An exposed phenylalanine on a strand of the target, a PilZ domain-containing protein from an Anaerolineales bacterium, marked the centre of the site that a nanobody was designed to cover. All structures and binding effects described here were computed, and none was measured.

Target sequence: MSTQRKEPRKKLMAFTPVYDLRHKTLLGFVSDLTMKGAMVIGEKSVEVEKHFILGIEFPEAPPTMSATRIVVPARVAWCRQEEGPQNFNIGFEFTEVSAENGAVVEAVLARYQFRSVLDKSDLES

Starting nanobody: QVQLQESGGGLVQAGGSLRLSCAASGSVSGIDYWGWYRQAPGKQREFVAISFKRLKLYAGSVKGRFTISRDNAKNTVYLQMNSLEPEDTAVYYCNVNVELEKYWGQGTQVTVSA

Here is the predicted structure of the unmutated complex.
């Protein structure tokens, strides 16, 4: 059996808004994602230990442009202000991950990369 | 319902600059964020820039060269594109989200010649 290197799949740059579904408000955008939680860049602080029902909207690759969204309950594990005003990183821990949601996150992680919070090109007003 | 109209595209030589505009009309009070995307022939649509409140996010390929800005009084978002390269050739699309619904403009062509 050959040890052929698989051609790396071309990962797309992900842009992934995160909503508070109960209030239909945008919390921010994913900067890191795992099977157990997400790091979100937002403009307002949130209370640690507060619970949300998150809508996370992942892009789809062509031929469709529709987004794949998951609905996941989450708890704020931490919230930190970055350099500059109104720039917050929010660590969410998913409190329940269904097999269906888990499969979506795994597939997304295989296809997409996310911006790090250390990419600070956009802290100006 | 929101309608978006892009303008400002065109032909420019490498190293040049263009400024794109996207004006929103209709029910604009609920816009969550403004975005710019682009799609080159034979390629997937890709993220370019987002403006959300005071946050601005850019794709790495355009960071330092492109600047997103807004004029809230005119319900218009801009994309200033400097130091253009042939690889920036694409149709550029404006996007907004309103109450979890996405709205897209028709796109404006940007062509960068060597």
């Amino acid at each position: 059996m050959s040890t052929q290197r698989k051609e790396p799949r071309k990962k797309l740059m992900a842009f992934t808004p995160v909503y508070d579904l109960r209030h239909k408000t945008l919390l921010g955008f994913v900067s890191d994602l795992t099977m157990k939680g997400a790091m979100v860049i937002g403009e307002k602080s949130v209370e640690v230990e507060k619970h949300f029902i998150l809508g996370i909207e992942f892009p789809e690759a062509p031929p469709t442009m529709s987004a794949t969204r998951i609905v996941v309950p989450a708890r704020v594990a931490w919230c930190r202000q970055e350099e500059g005003p109104q720039n917050f990183n929010i660590g969410f821990e998913f409190t329940e991950v269904s097999a269906e949601n888990g499969a979506v996150v795994e597939a997304v992680l295989a296809r997409y990369q996310f911006r790090s919070v250390l990419d600070k090109s956009d802290l100006e007003s | 319902q929101v309608q978006l109209q892009e303008s400002g595209g065109g032909l420019v030589q490498a190293g040049g600059s263009l400024r794109l505009s996207c004006a929103a009309s209709g029910s604009v009070s609920g816009i969550d964020y403004w975005g710019w995307y682009r799609q080159a022939p034979g390629k997937q649509r890709e993220f370019v820039a987002i403006s959300f409140k005071r946050l601005k996010l850019y794709a790495g390929s355009v960071k330092g060269r492109f600047t997103i800005s807004r004029d809230n009084a005119k319900n218009t978002v801009y994309l200033q594109m400097n130091s253009l390269e042939p690889e920036d050739t694409a149709v550029y699309y404006c996007n907004v989200n309103v109450e979890l619904e996405k709205y897209w403009g028709q796109g404006t062509q940007v062509t960068v010649s060597a």

Numbering is sequential along each chain, not an antibody scheme. That phenylalanine, F29, and the target's F15, P17, Y19 and L26 formed a largely nonpolar surface under the binder's CDR loops. Each mutant was made from the best binder so far, called the reference, and compared with it.

## Mutant 1

R to H at position 54 with K to V at position 56, both in CDR2, decreased predicted affinity. R54 had rested against the target's Q86, and K56 had made a backbone hydrogen bond to the target's D122. The mutant had no reliable binding geometry, and neither mutation could be blamed individually.

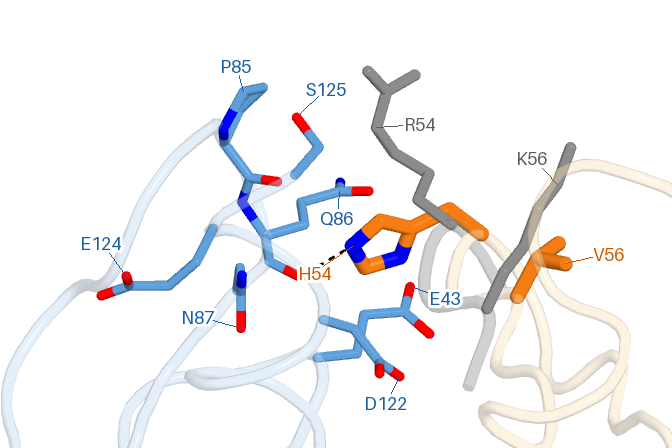
R to H at 54 and K to V at 56 near the target's Q86 and D122, with old side chains gray, new ones orange and target residues blue. Throughout, dashed lines are the polar contacts of just the one model drawn; a bond that most other predictions lack is treated as absent in the text.

## Mutant 2

D to G at position 32 plus Y to R at position 33, in CDR1, was predicted to be severely damaging. D32 had hydrogen-bonded to the target's Y19, while Y33 lay on its F15, P17 and F29. No dependable complex emerged, perhaps because a charged arginine suited that nonpolar patch poorly.

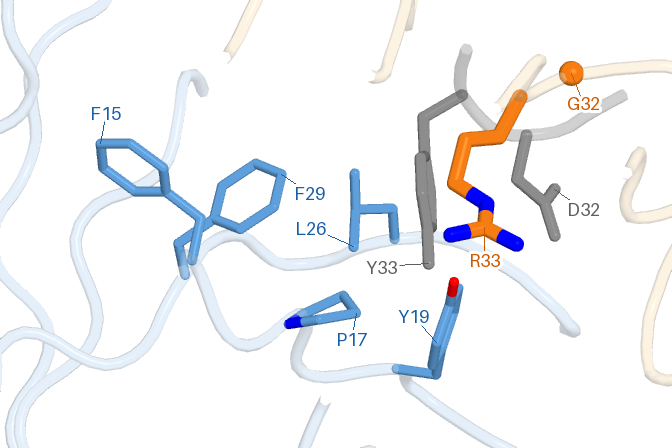
D to G at 32 and Y to R at 33, with the target's F15, P17, Y19 and F29.

## Mutant 3

With F to N at position 52, predicted affinity decreased sharply. This CDR2 ring had covered the target's L26 and F29, and the mutant could not be placed convincingly. In these surroundings, a small amide apparently could not make up for the lost packing.

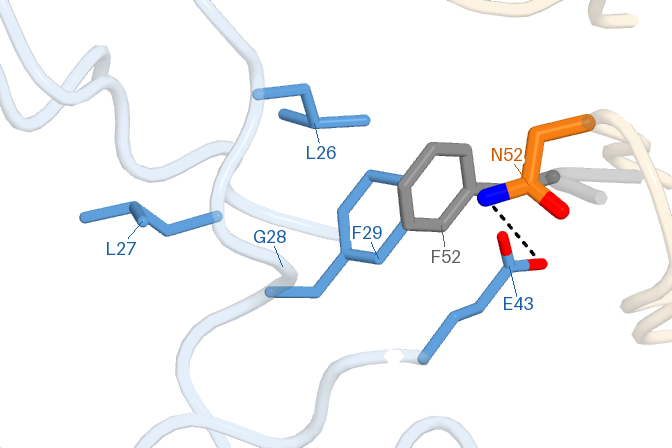
F to N at 52, with the target's L26 and F29.

## Mutant 4

N to G at position 97 and K to M at position 102, in CDR3, increased predicted affinity. G97 gave up a hydrogen bond to the target's Y19. Whereas K102 had only grazed the target, M102 packed against its P17 and P59. An uncharged chain plausibly suited those prolines better, although the mutations were not separated. This became the reference.

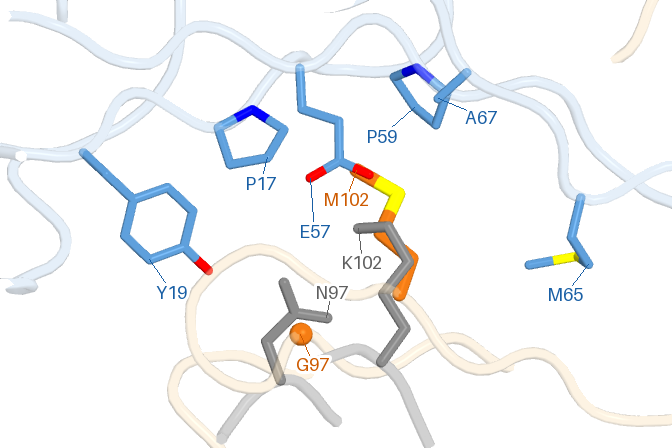
N to G at 97 and K to M at 102, with the target's P17, Y19 and P59.

## Mutant 5

Y to T at position 33 with L to D at position 100 greatly decreased predicted affinity. Y33 had covered the target's P17, L26 and F29, and L100 in CDR3 its Y19 and L21. Shrinking one side chain and charging the other probably weakened both patches, and no credible complex remained.

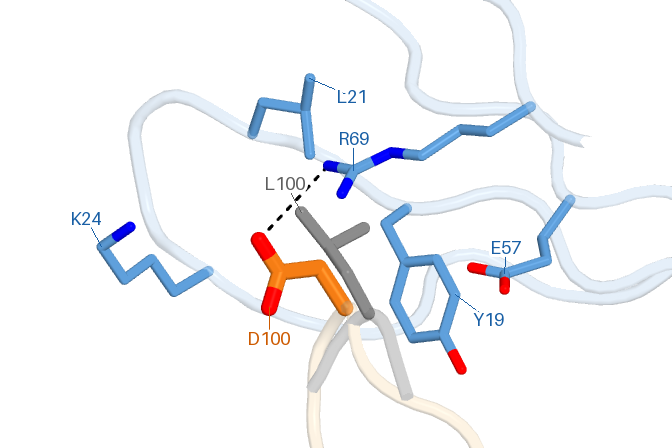
L to D at 100, with the target's Y19, L21 and R69.

## Mutant 6

Y to Q at position 33 and R to T at position 54 were predicted to be highly damaging together, leaving the binding mode unresolved. R54 had only brushed the target's E43 in this reference, so the loss of the well-packed Y33 ring was the likelier cause.

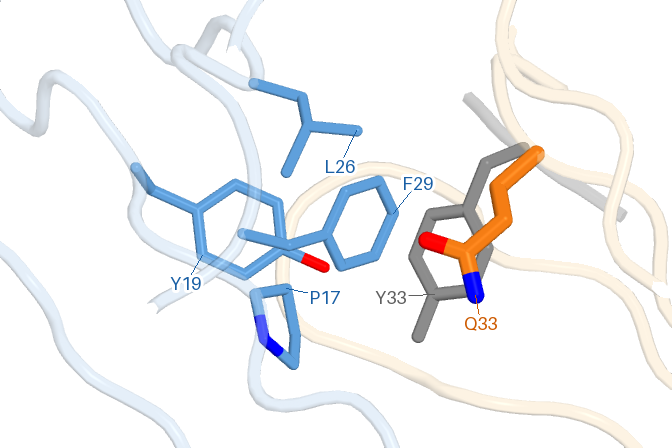
Y to Q at 33, with the target's P17, L26 and F29.

## Mutant 7

I to Y at position 50 combined with F to N at position 52 brought a large decrease in predicted affinity. Both original CDR2 residues had touched the target's F29, with I50 also reaching its F15. The mutant had no trustworthy placement, and the tyrosine's own effect remained unknown.

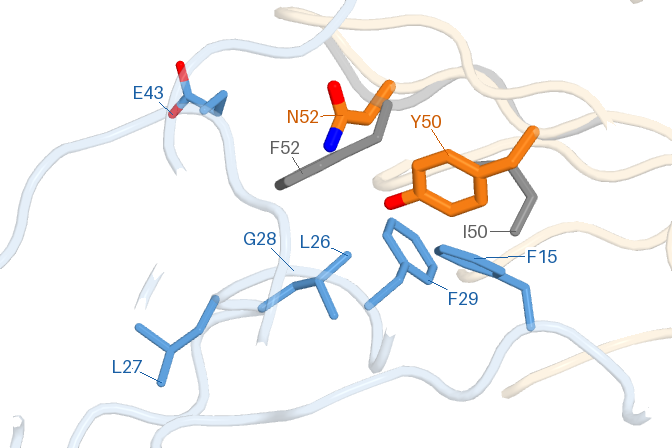
I to Y at 50 and F to N at 52, laid onto the reference pose, with the target's F15, L26 and F29.

## Mutant 8

After K to E at position 56 and L to F at position 57, predicted affinity decreased. Neither residue at 56 made a lasting contact. F57 kept the leucine's contacts with the target's F15 and I41 but lost F29, and the binder shifted, suggesting that the ring fitted less well.

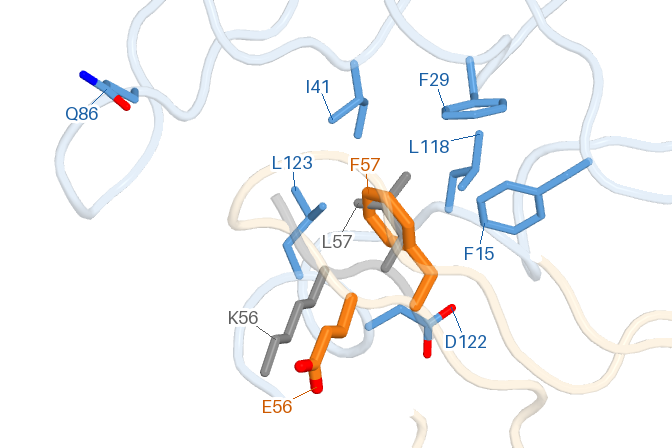
K to E at 56 and L to F at 57, with the target's F15, F29 and I41.

## Mutant 9

Y to M at position 33 with Y to T at position 58 was predicted to be very damaging, and gave no reliable complex. Y58 in CDR2 had merely skirted the target's V117, L118 and D119. Suspicion therefore fell on position 33, where a flexible hydrophobic chain may not have substituted for a flat ring.

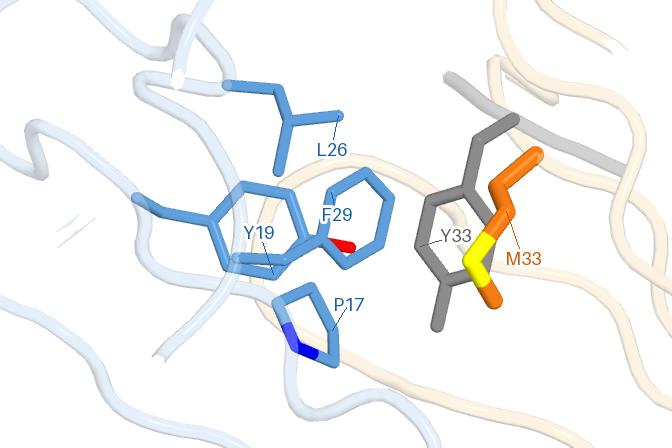
Y to M at 33, with the target's P17, L26 and F29.

## Mutant 10

L to I at position 55 was predicted to be tolerated. The CDR2 isoleucine kept the leucine's contacts with the target's I41 and G42 and also reached its E43 and N87. These additions brought no clear benefit, so the reference stayed.

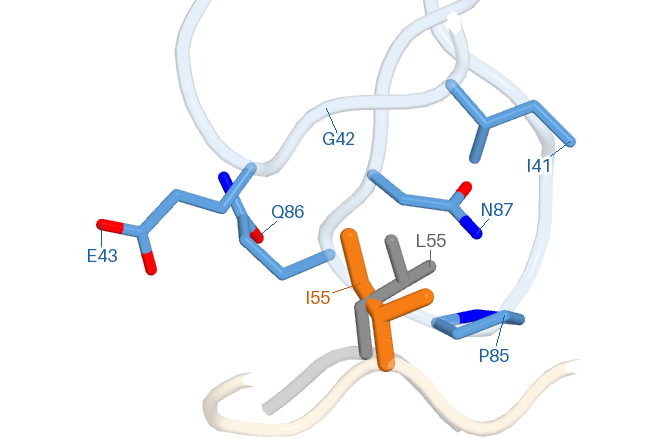
L to I at 55, with the target's I41, G42, E43 and N87.

## Mutant 11

Y to Q at position 33, on its own, decreased predicted affinity steeply and left the binder without a convincing position. Removing the ring from the target's P17, L26 and F29 was thus enough to account for mutant 6.

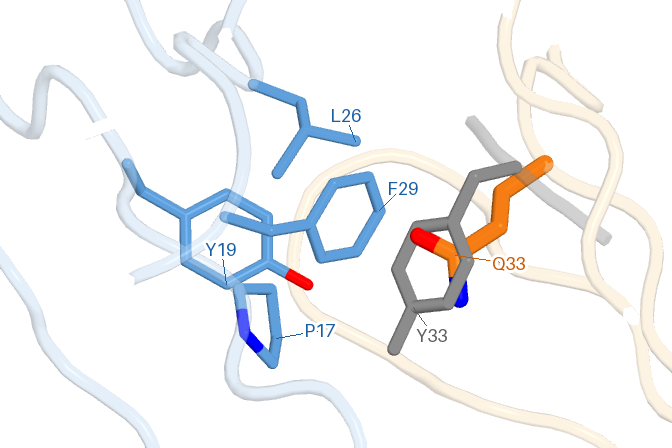
Y to Q at 33, beside the target's P17, Y19, L26 and F29.

## Mutant 12

D to Y at position 32 and L to T at position 55 were predicted to be strongly damaging. No dependable complex formed. A bulky tyrosine may have crowded the target's Y19 and L26, where D32 had sat, or threonine may have covered its I41 and G42 less well than leucine.

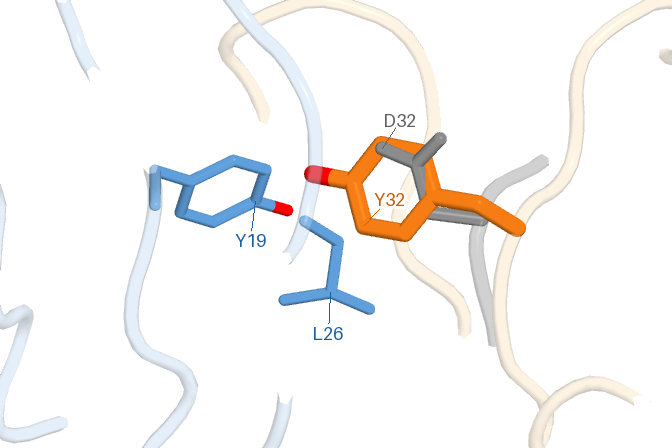
D to Y at 32, laid onto the reference pose, with the target's Y19 and L26.

## Mutant 13

L to M at position 100 was predicted to be advantageous. Like leucine, methionine packed on the target's Y19 and L21 and made a backbone hydrogen bond to its R69, so these contacts did not explain the gain. The binder shifted, possibly helped by the more flexible chain, and its R54 regained the target's Q86. This became the reference.

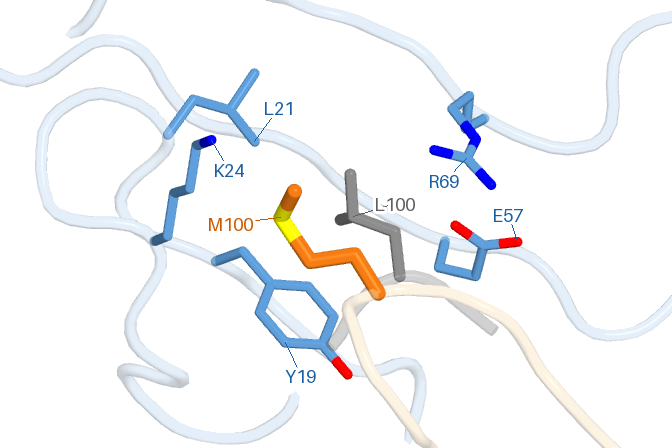
L to M at 100, with the target's Y19, L21 and R69.

## Mutant 14

Predicted affinity decreased with G to S at position 97. Serine formed a hydrogen bond to the target's Y19, which glycine had hardly touched, but the binder moved and its D32 lost its own bond to Y19. The new bond seemingly came at the expense of the existing fit.

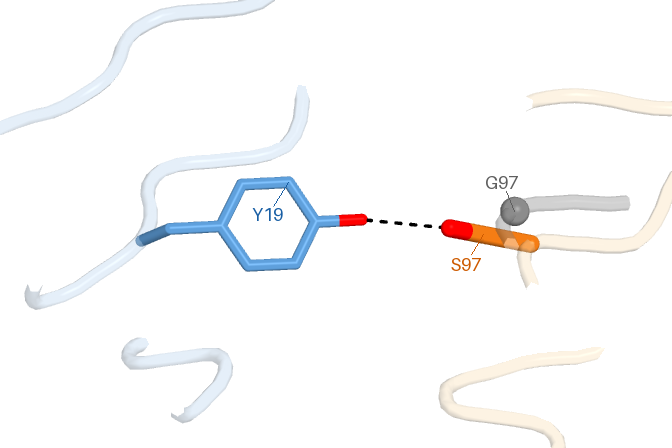
G to S at 97, with the target's Y19.

## Mutant 15

F to N at position 52 together with L to I at position 55 increased predicted affinity. N52 still touched the target's L26 and F29, while I55 gained its F29 and E43. The binder's I50 moved from the target's F15 to P17, and R54 made a backbone hydrogen bond to the target's E43.

Both mutations were carried into the new reference, although in earlier backgrounds one had been predicted to be damaging and the other neutral. The smaller residue at 52 may have let isoleucine reach F29, but the intervening CDR3 mutations could also have mattered.

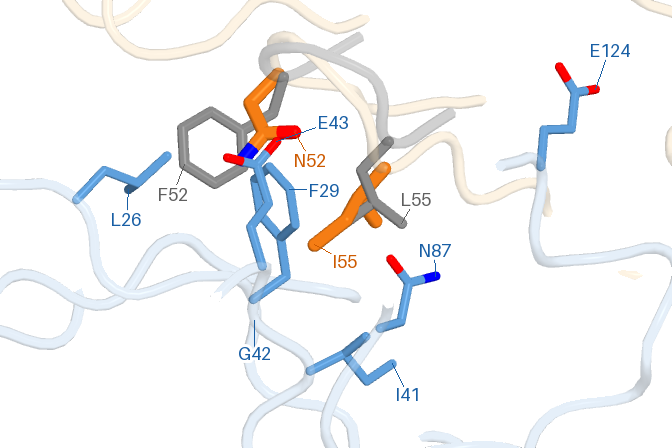
F to N at 52 and L to I at 55, with the target's L26, F29, I41 and E43.

## Mutant 16

D to A at position 32 left predicted affinity essentially unchanged. Alanine lost the hydrogen bond to the target's Y19 and only grazed Y19 and L26, so that bond appeared dispensable here. The reference was kept.

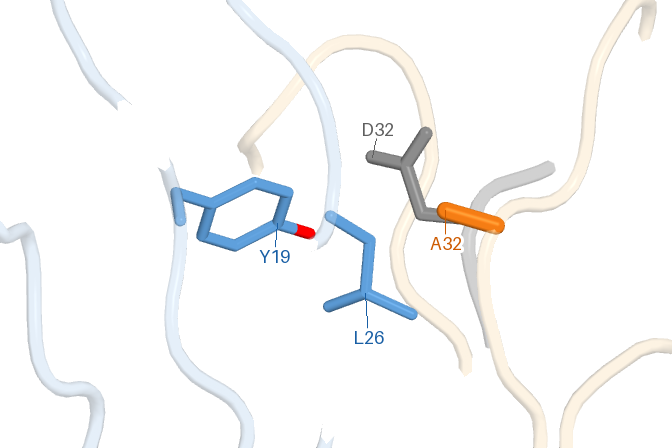
D to A at 32, with the target's Y19 and L26.

## Mutant 17

Y to H at position 33 plus R to W at position 54 caused a large decrease in predicted affinity, with no credible complex. Y33 had spanned the target's P17, Y19, L26 and F29, and R54 had lain against its E43. A smaller, more polar ring at 33 or the loss of a positive charge beside that glutamate could have been responsible.

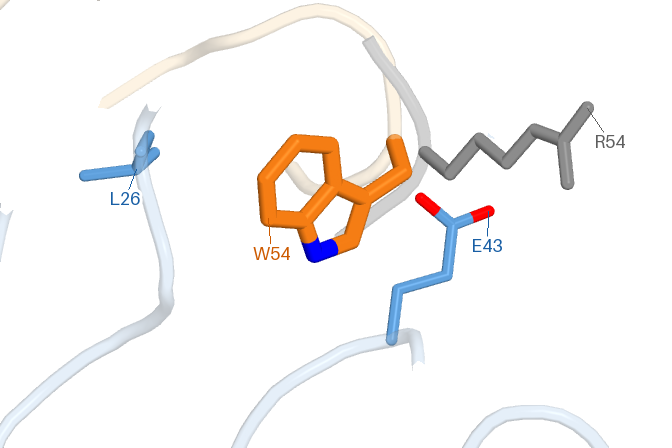
R to W at 54, with the target's L26 and E43.

## Mutant 18

I to Y at position 55 was predicted to be severely damaging, and the binder could not be placed reliably. Isoleucine had nestled among the target's F29, I41, G42 and E43, a space probably too tight for tyrosine.

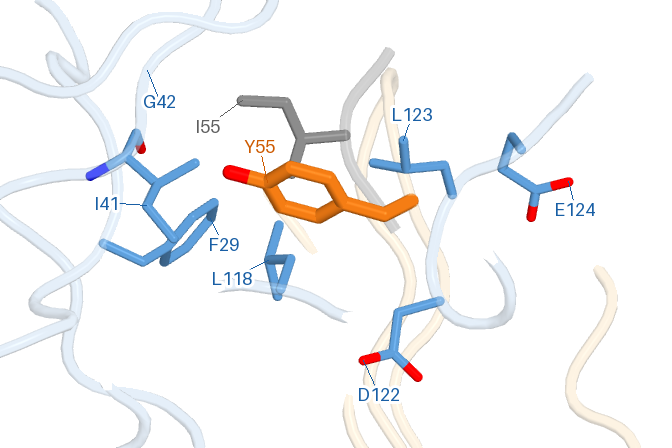
I to Y at 55, with the target's F29, I41 and G42.

## Mutant 19

With I to N at position 55, predicted affinity decreased greatly. Asparagine left the isoleucine's site and only brushed the target's E124 and S125. The binder's Y33, I50 and L57 also lost packing contacts, suggesting that a hydrophobic residue at 55 helped seat the wider interface.

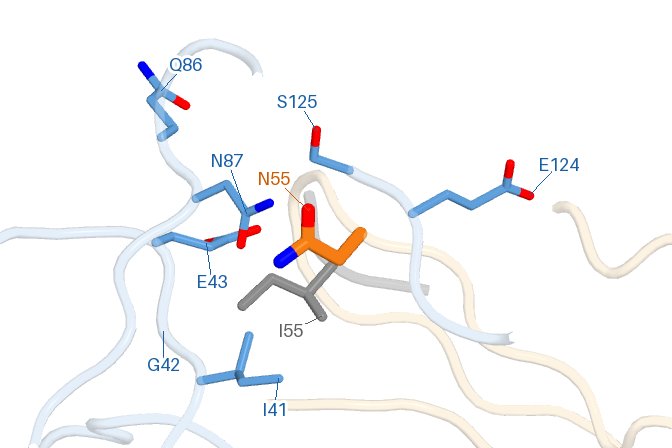
I to N at 55, with the target's I41, G42, E124 and S125.

## What the predictions favored

The best design was mutant 15, with a confidently modelled interface and predicted affinity far above the start. It carried N52, I55, G97, M100 and M102.

Final nanobody: QVQLQESGGGLVQAGGSLRLSCAASGSVSGIDYWGWYRQAPGKQREFVAISNKRIKLYAGSVKGRFTISRDNAKNTVYLQMNSLEPEDTAVYYCNVGVEMEMYWGQGTQVTVSA

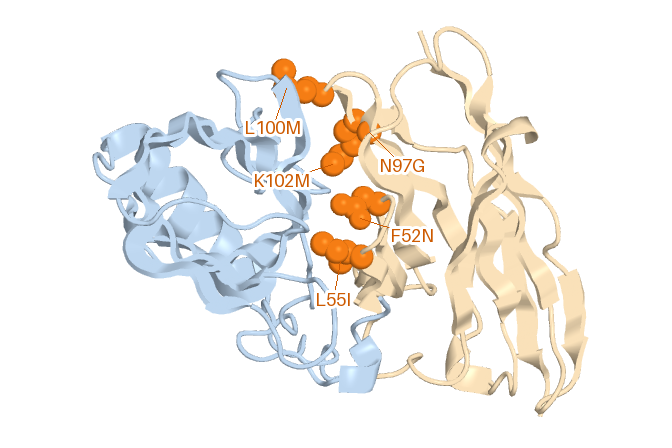
The whole final complex, with the target pale blue, the binder pale orange and side chains that differ from the start as orange spheres.

The predictions favored close, mostly nonpolar coverage of the target's F29 and its neighbours. On the binder, that meant tyrosine at 33, where every mutant with a replacement fared much worse, and a medium aliphatic residue at 55 against the target's I41 and G42. The binder's I50 and L57 completed the packing around F29. Asparagine at 52 was favored only alongside I55 and the altered CDR3.

In CDR3, the predictions favored methionine at 100 over the target's Y19 and L21, and glycine at 97 paired with methionine at 102 by the target's P59. Side-chain hydrogen bonds to Y19 counted for less, since the one from 32 was dispensable and adding one from 97 decreased predicted affinity. The changes to avoid were removing the tyrosine at 33, putting a bulky or polar residue at 55 and, less certainly, enlarging 57 or placing a charge at 100.